# Fitting a nanobody to a HigB family toxin

A histidine just past the target's N terminus sits where the first two binding loops of the nanobody meet, offering a ring to pack against and nitrogens for hydrogen bonds. The target is a HigB family toxin from a type II toxin-antitoxin system of Cyanophyceae. Every structure and binding outcome here is computed rather than measured.

Target sequence: MHLISVGKLIKAAAQYPNTVEIVKNFAKKVENSNWRNLIDVQADYPSAEAVGRFTVFNIKGNRYRLILAIDYESQVASFKYFLNHADYSKDEWKNDPHY

Starting nanobody: QVQLQESGGGLVAAGGSLRLSCAASGNTDNIFIMGWYRQAPGKERELVASISRSGKTKYADSVKGRFTISRDNAKNTVYLAMASLKPEDTAVYYCAAHVERDPYGVSRYDYVHVYWGQGTQVTVSS

Structure prediction before any mutation:
Amino acid sequence: MHLISVGKLIKAAAQYPNTVEIVKNFAKKVENSNWRNLIDVQADYPSAEAVGRFTVFNIKGNRYRLILAIDYESQVASFKYFLNHADYSKDEWKNDPHY
Amino acid sequence: QVQLQESGGGLVAAGGSLRLSCAASGNTDNIFIMGWYRQAPGKERELVASISRSGKTKYADSVKGRFTISRDNAKNTVYLAMASLKPEDTAVYYCAAHVERDPYGVSRYDYVHVYWGQGTQVTVSS
């Protein structure tokens, strides 16, 4: 599927130590995937969760959350947020009108 | 708002070729991905091919090596060259455009919205 806003993902991850290579590999994995539903996502990322209309991935254990909007029919995903655990737990990302 | 007009469908013999065109008009500045999707009777609509603004392409496994997607950014037009057509390629083919932002312009958050064409019939006879 296509991943939109990969440049924004890399830039967001770069504010944290040792994250850029991990998110580049994550972006490559998404681009090479044909996920049809959350079950397919969880086969590749067992801890991935659907939260509202977004899909949340754990990065470096529970240190970071990577949040995508996935449109399974169109095979397009969009980067929304890259957050550390503390900022993720504030739930401010749920104020997104597309949550 | 984006409007999409498909053309180039029709009846063709197996092994034949067709070229589909999709012209985008309206508010086209934020189209990041255009693509072709198809729906056969009694089946769900599926991705055939898509192309990003930068020229990155994706293909369904069933069409790899036979279909080629291309894009003319100056004309806001996407093309699907279909070769070695098979009866199982018979479907209504839809163009789609993916726009990154709120289509009403009231949100500061990024948003992906999909606009669909009305479709063009492709029929491949054996």
């Amino acid at each position: 599927m296509h991943l939109i806003s990969v440049g924004k993902l890399i830039k967001a991850a770069a504010q944290y130590p040792n994250t850029v290579e991990i998110v580049k590999n994550f972006a490559k994995k998404v681009e090479n995937s044909n996920w049809r539903n959350l079950i397919d996502v969880q086969a590749d990322y067992p801890s991935a969760e659907a939260v509202g209309r977004f899909t949340v991935f754990n990065i470096k254990g529970n240190r970071y959350r990577l949040i995508l909007a996935i449109d399974y029919e169109s095979q397009v995903a969009s980067f929304k947020y890259f957050l550390n655990h503390a900022d993720y737990s504030k739930d401010e990302w749920k104020n997104d009108p597309h949550y | 708002q984006v409007q999409l007009q498909e053309s180039g469908g029709g009846l063709v013999a197996a092994g034949g070729s067709l070229r589909l065109s999709c012209a985008a008009s309206g508010n086209t500045d934020n189209i990041f991905i255009m693509g072709w999707y198809r729906q056969a009777p009694g089946k769900e609509r599926e991705l055939v091919a898509s192309i990003s603004r930068s020229g990155k392409t994706k293909y369904a496994d069933s069409v790899k090596g036979r279909f080629t997607i291309s894009r003319d950014n100056a004309k806001n037009t996407v093309y699907l060259a279909m070769a070695s057509l098979k009866p199982e390629d018979t479907a209504v083919y839809y163009c789609a455009a993916h726009v990154e932002r709120d289509p009403y312009g009231v949100s500061r958050y990024d948003y992906v919205h999909v606009y669909w064409g009305q479709g063009t019939q492709v029929t491949v006879s054996s």

Numbering is sequential along each chain, not by an antibody scheme, and all mutations are in the binder. Initially, binder I33, S50 and K58 surround that histidine, target H2, while CDR3 stretches from target I4 and V76 to the toxin's C-terminal loop.

## I33M and S50D

If I33M and S50D are introduced, the predicted verdict for binding is impairment. In the starting design, I33 of CDR1 rests against target H2, I4 and V76, and S50 of CDR2 hydrogen-bonds to H2. The variant has no reliable pose. Either the longer side chain or a partly buried charge could be responsible.

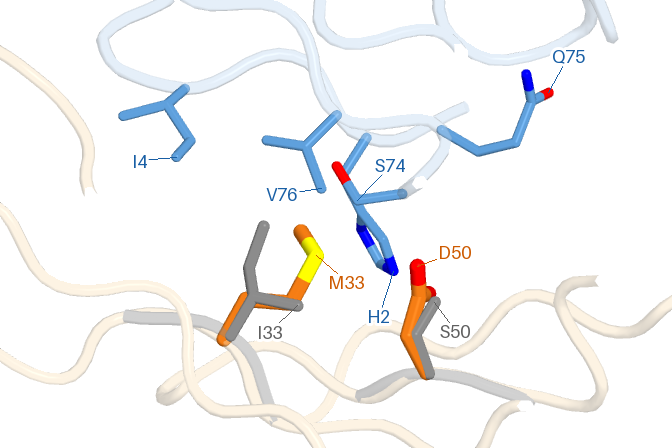
I33M and S50D laid onto the earlier pose, with old side chains gray, new ones orange, and target H2, I4, S74, Q75 and V76 blue. These views use one predicted model apiece and draw its polar contacts as dashes; the text follows the consensus of the predictions, so the two can differ.

## V112I

The predicted effect of V112I is that binding gets stronger. This CDR3 position touches target I4 before and after, and the extra methyl group probably fits that hydrophobic strand residue more snugly. Binder Y104 also gains contact with target P97. This variant becomes the running best.

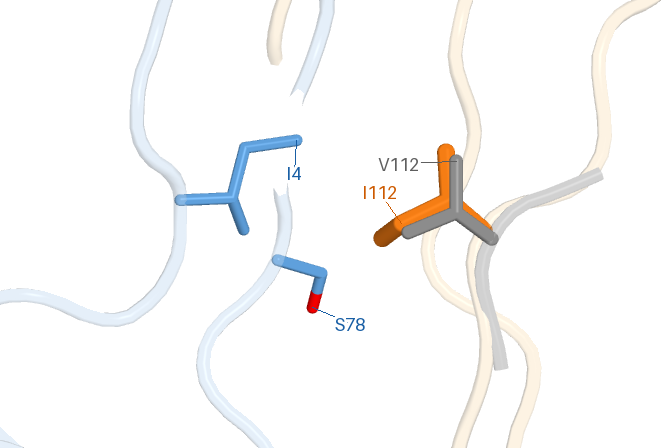
V112I beside target I4 and S78.

## I51V

Compared with the running best, I51V produces roughly equivalent predicted binding. Either side chain at this CDR2 position only grazes target H2, so losing a methyl group presumably matters little. I51 stays.

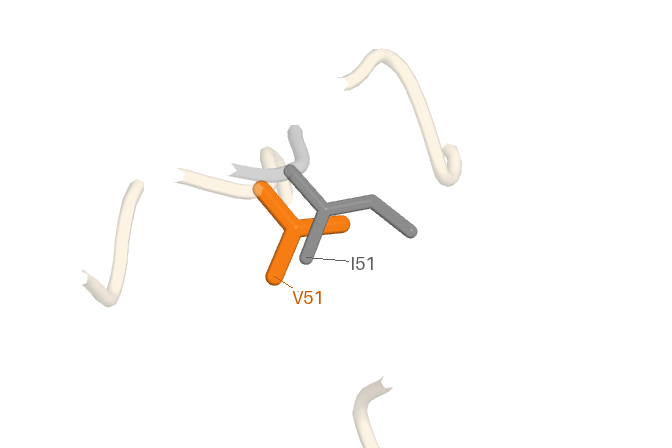
I51V, with no target residue near enough to draw.

## H98F

With H98F, the computed verdict is severe impairment. The binder's H98, in CDR3, hydrogen-bonds to target S74 and lies against S74 and V76. With phenylalanine, the complex cannot be placed with confidence. Its ring cannot make that hydrogen bond, which suggests that polarity matters here.

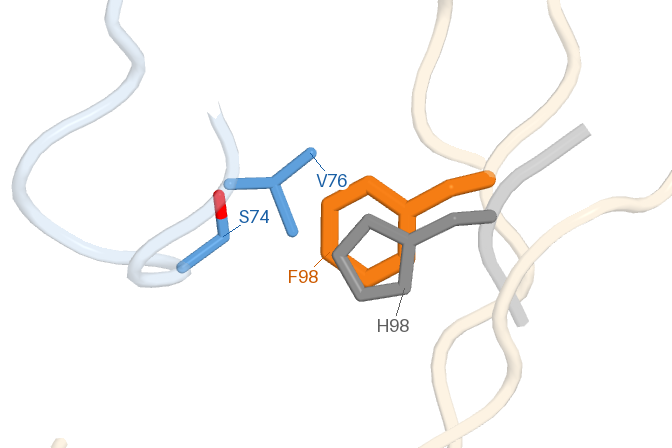
H98F beside target S74 and V76.

## Y111N

The expected effect of Y111N is weaker binding. Y111 in CDR3 leans on the target's own H98, in the C-terminal loop. Asparagine offers much less surface to a histidine ring, a plausible cause, though the variant yields no dependable pose to check.

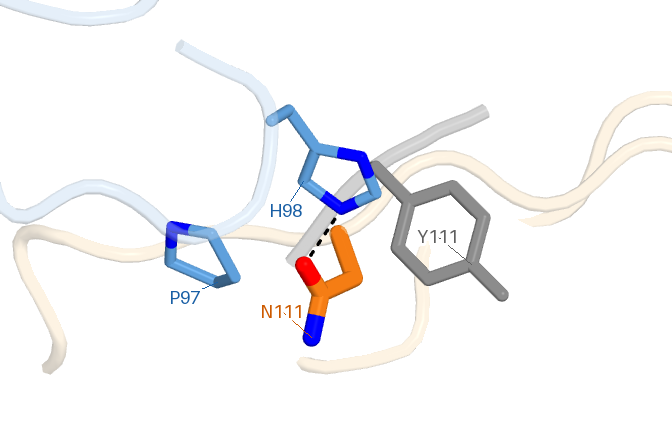
Y111N beside target P97 and H98.

## K58H

Against the running best, K58H gives about the same modelled binding. The CDR2 lysine touches target H2 and holds target E31 by a salt bridge and a hydrogen bond to its backbone. Histidine gives up E31 and packs against target H2 and Q75. Binder Y37 and H98 lose their hydrogen bonds to target S74, and the latter also leaves target V76. The new packing may compensate, but K58 stays.

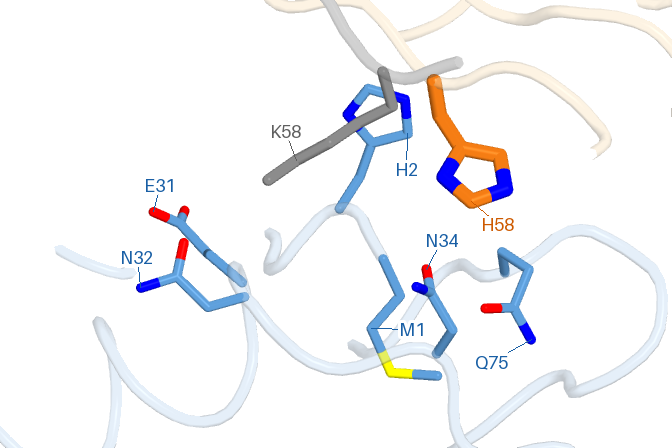
K58H among target M1, H2, E31 and Q75.

## S50N

If S50N is introduced, the prediction is essentially no change. Asparagine keeps the hydrogen bond to target H2 and adds one to the backbone of target S74, while binder K56 settles against H2. Burying an amide may cost as much as the extra bond returns. Serine is retained.

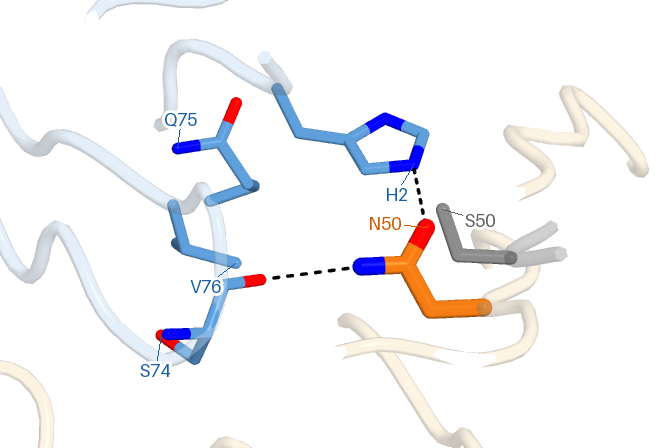
S50N beside target H2, S74, Q75 and V76.

## F32I

The predicted effect of F32I is much stronger binding. The CDR1 phenylalanine has no consistent partner, whereas isoleucine reaches target I4, so a compact aliphatic group seems better placed for this patch. Elsewhere, binder W116 gains contact with target E73, binder E100 loses a salt bridge to target K8, and binder I112 slips off I4. F32I joins V112I in the running best.

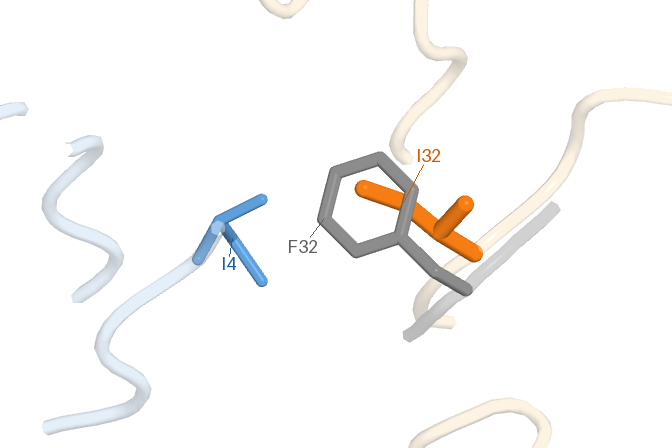
F32I beside target I4.

## I33F and Y104K

Compared with the running best, I33F with Y104K produces far looser predicted binding. Binder I33 had covered target H2, I4 and V76, and Y104 in CDR3 had covered target P97. No trustworthy pose remains. Phenylalanine may crowd the strands, or lysine may be a poor partner for proline; this variant cannot separate the two.

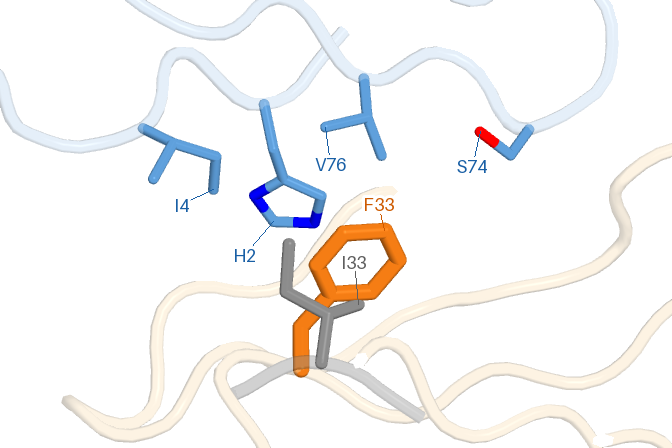
I33F beside target H2, I4, S74 and V76.

## K58Q and Y111N

With K58Q and Y111N together, the computed verdict is severe impairment. The pair removes the charge facing target E31 and the ring against target H98, and the binder's placement becomes uncertain. Y111N was already unfavorable alone, on an earlier design, so glutamine's share is unclear.

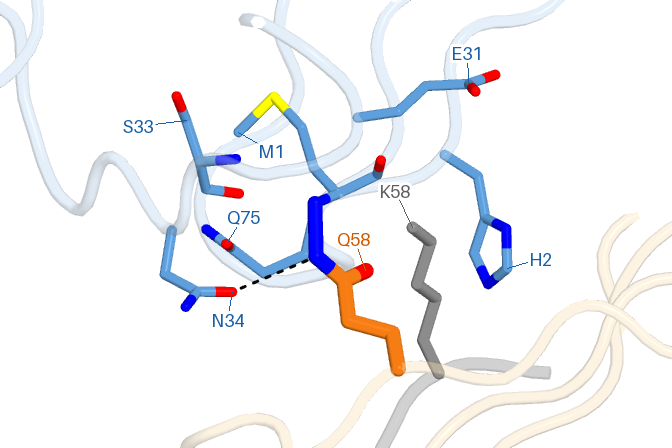
K58Q among target M1, H2, E31 and Q75.

## I32P and S54D

The expected effect of I32P with S54D is stronger binding. Proline keeps the contact with target I4, while position 54 in CDR2 has no lasting contact as either serine or aspartate. Binder E100 regains its salt bridge to target K8, and binder I112 returns to I4. Proline may steady CDR1, but neither mutation is tested alone. Both are carried forward.

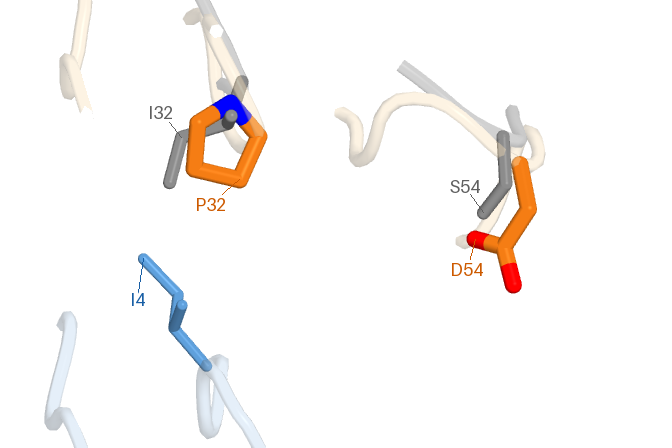
I32P and S54D, with target I4.

## K58T

Relative to the running best, K58T gives looser modelled binding. Lysine at this stage lies against target H2 and hydrogen-bonds to the backbone of target E31. Threonine makes only a hydrogen bond to H2. Since the tolerated histidine also gave up E31, the lost packing on H2 is the likelier cause.

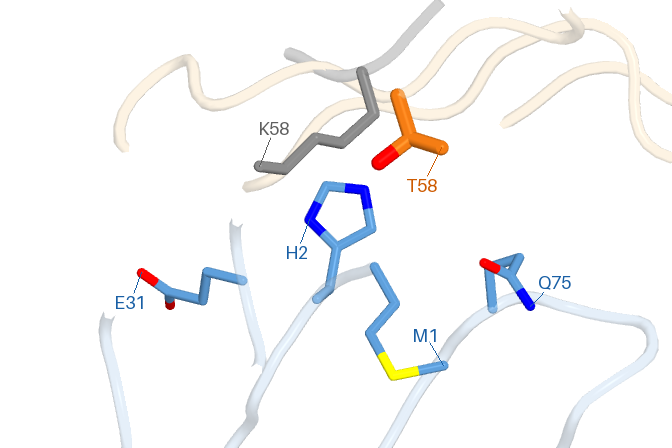
K58T among target M1, H2, E31 and Q75.

## K56Y

If K56Y is introduced, the predicted verdict is a large impairment. This CDR2 lysine forms a salt bridge with E31 on a target helix. Tyrosine trades that for contact with target H2, and binder I33 loses target V76. With binder K58 no longer salt-bridged to E31, K56 is probably the acid's main counter-charge.

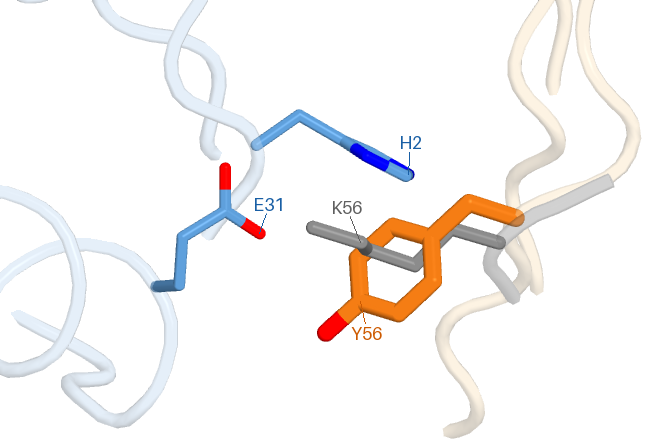
K56Y beside target H2 and E31.

## R108Y and I112T

The predicted effect of R108Y with I112T is weaker binding. Position 108 in CDR3 only brushes target Y81 either way. Threonine at 112 leaves target I4 to hydrogen-bond with target S78. Binder E100 swaps its salt bridge with target K8 for a hydrogen bond to target S5, and binder H98 loses packing against target S74. Less hydrophobic cover on I4 is a reasonable explanation, though R108Y may contribute.

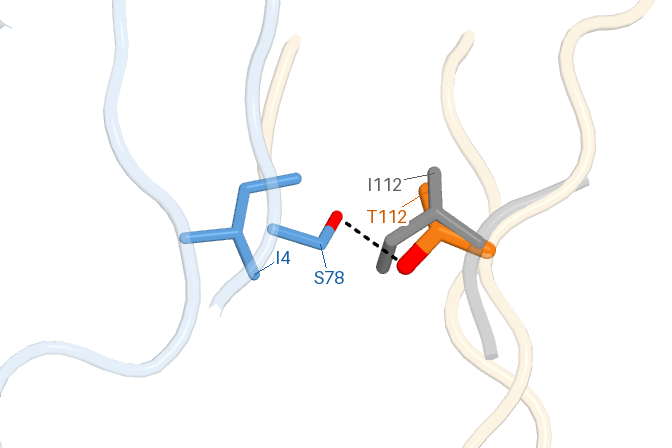
I112T beside target I4 and S78.

## P32V and H98W

Compared with the running best, P32V with H98W produces much looser predicted binding. Valine still touches target I4. Tryptophan spreads over target I4, S74 and V76 but lacks histidine's hydrogen bond to S74. Binder R45 loses its salt bridge with target E73, while binder E100 gains a bond to target S5. The result echoes H98F, although P32V cannot be cleared.

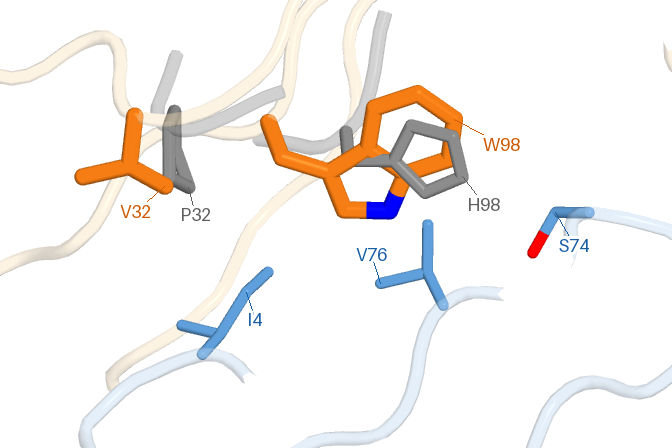
H98W and P32V beside target I4, S74 and V76.

## S52N and Y111R

With S52N and Y111R, the computed verdict is impairment. Position 52 in CDR2 remains at the fringe of target H2. Arginine, like tyrosine, lies against target H98, while binder H98 loses packing against target S74. These small changes do not clearly explain the result.

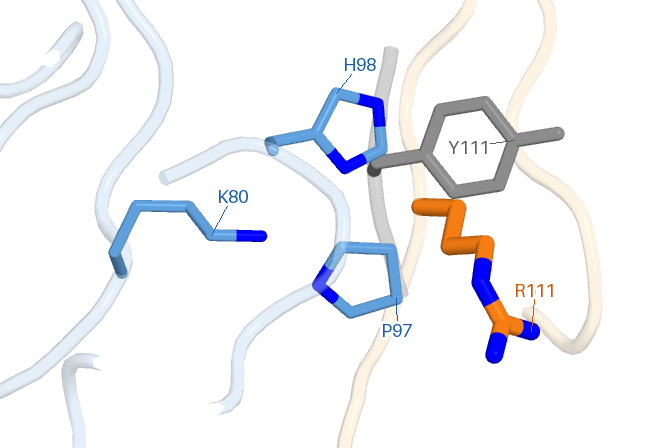
Y111R beside target K80, P97 and H98.

## I33V and K58I

The expected effect of I33V with K58I is stronger binding. Valine keeps contact with target H2, I4 and V76. Isoleucine at 58 drops the bond to target E31's backbone but covers target M1 as well as H2. Binder E100 gains a hydrogen bond to target S5 and binder I112 reaches target S78, while target S74 loses its backbone bond to binder Y37 and its packing with binder H98. A better nonpolar fit around the target's N terminus may explain the gain, which belongs to the pair. Both are kept.

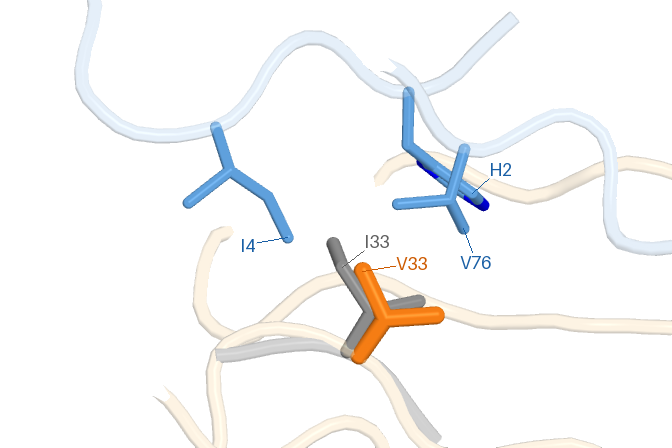
I33V beside target H2, I4 and V76.

## The design with F32P, I33V, S54D, K58I and V112I

This combination is the overall best, with a confidently modelled interface and far better predicted binding than the start.

Final sequence: QVQLQESGGGLVAAGGSLRLSCAASGNTDNIPVMGWYRQAPGKERELVASISRDGKTIYADSVKGRFTISRDNAKNTVYLAMASLKPEDTAVYYCAAHVERDPYGVSRYDYIHVYWGQGTQVTVSS

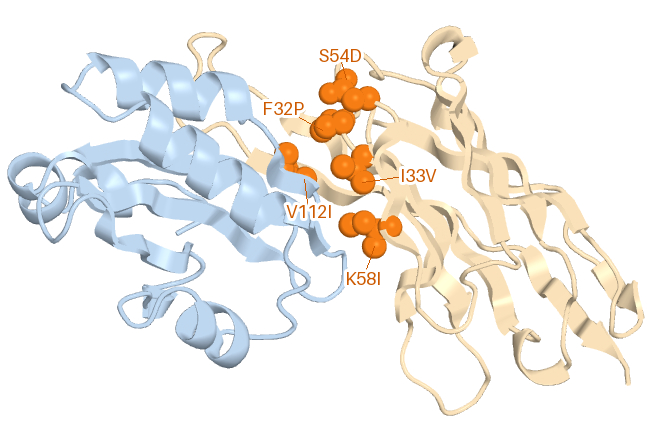
The final complex, with the target pale blue, the binder pale orange, and side chains that differ from the start as orange spheres.

## What this target wants from a binder

The predictions favor compact nonpolar side chains at binder positions 32, 33 and 112, gathered around target I4. Beside target H2, they favor a small neutral hydrogen-bonding residue at 50 and a side chain at 58 that packs on the ring, with no charge required.

Around that core, they favor binder K56 opposite target E31, binder H98 bonded to target S74, and binder Y111 against target H98. Binder R45 and D110 pair with target E73 and K8 in the final model, though neither was varied.

The clearest things to avoid are larger aromatics at binder 98, losing the charge at 56, and giving up the ring at 111. Longer or bulkier residues at 33, an acid at 50 and a polar residue at 112 also look unfavorable, but that evidence comes only from paired mutations.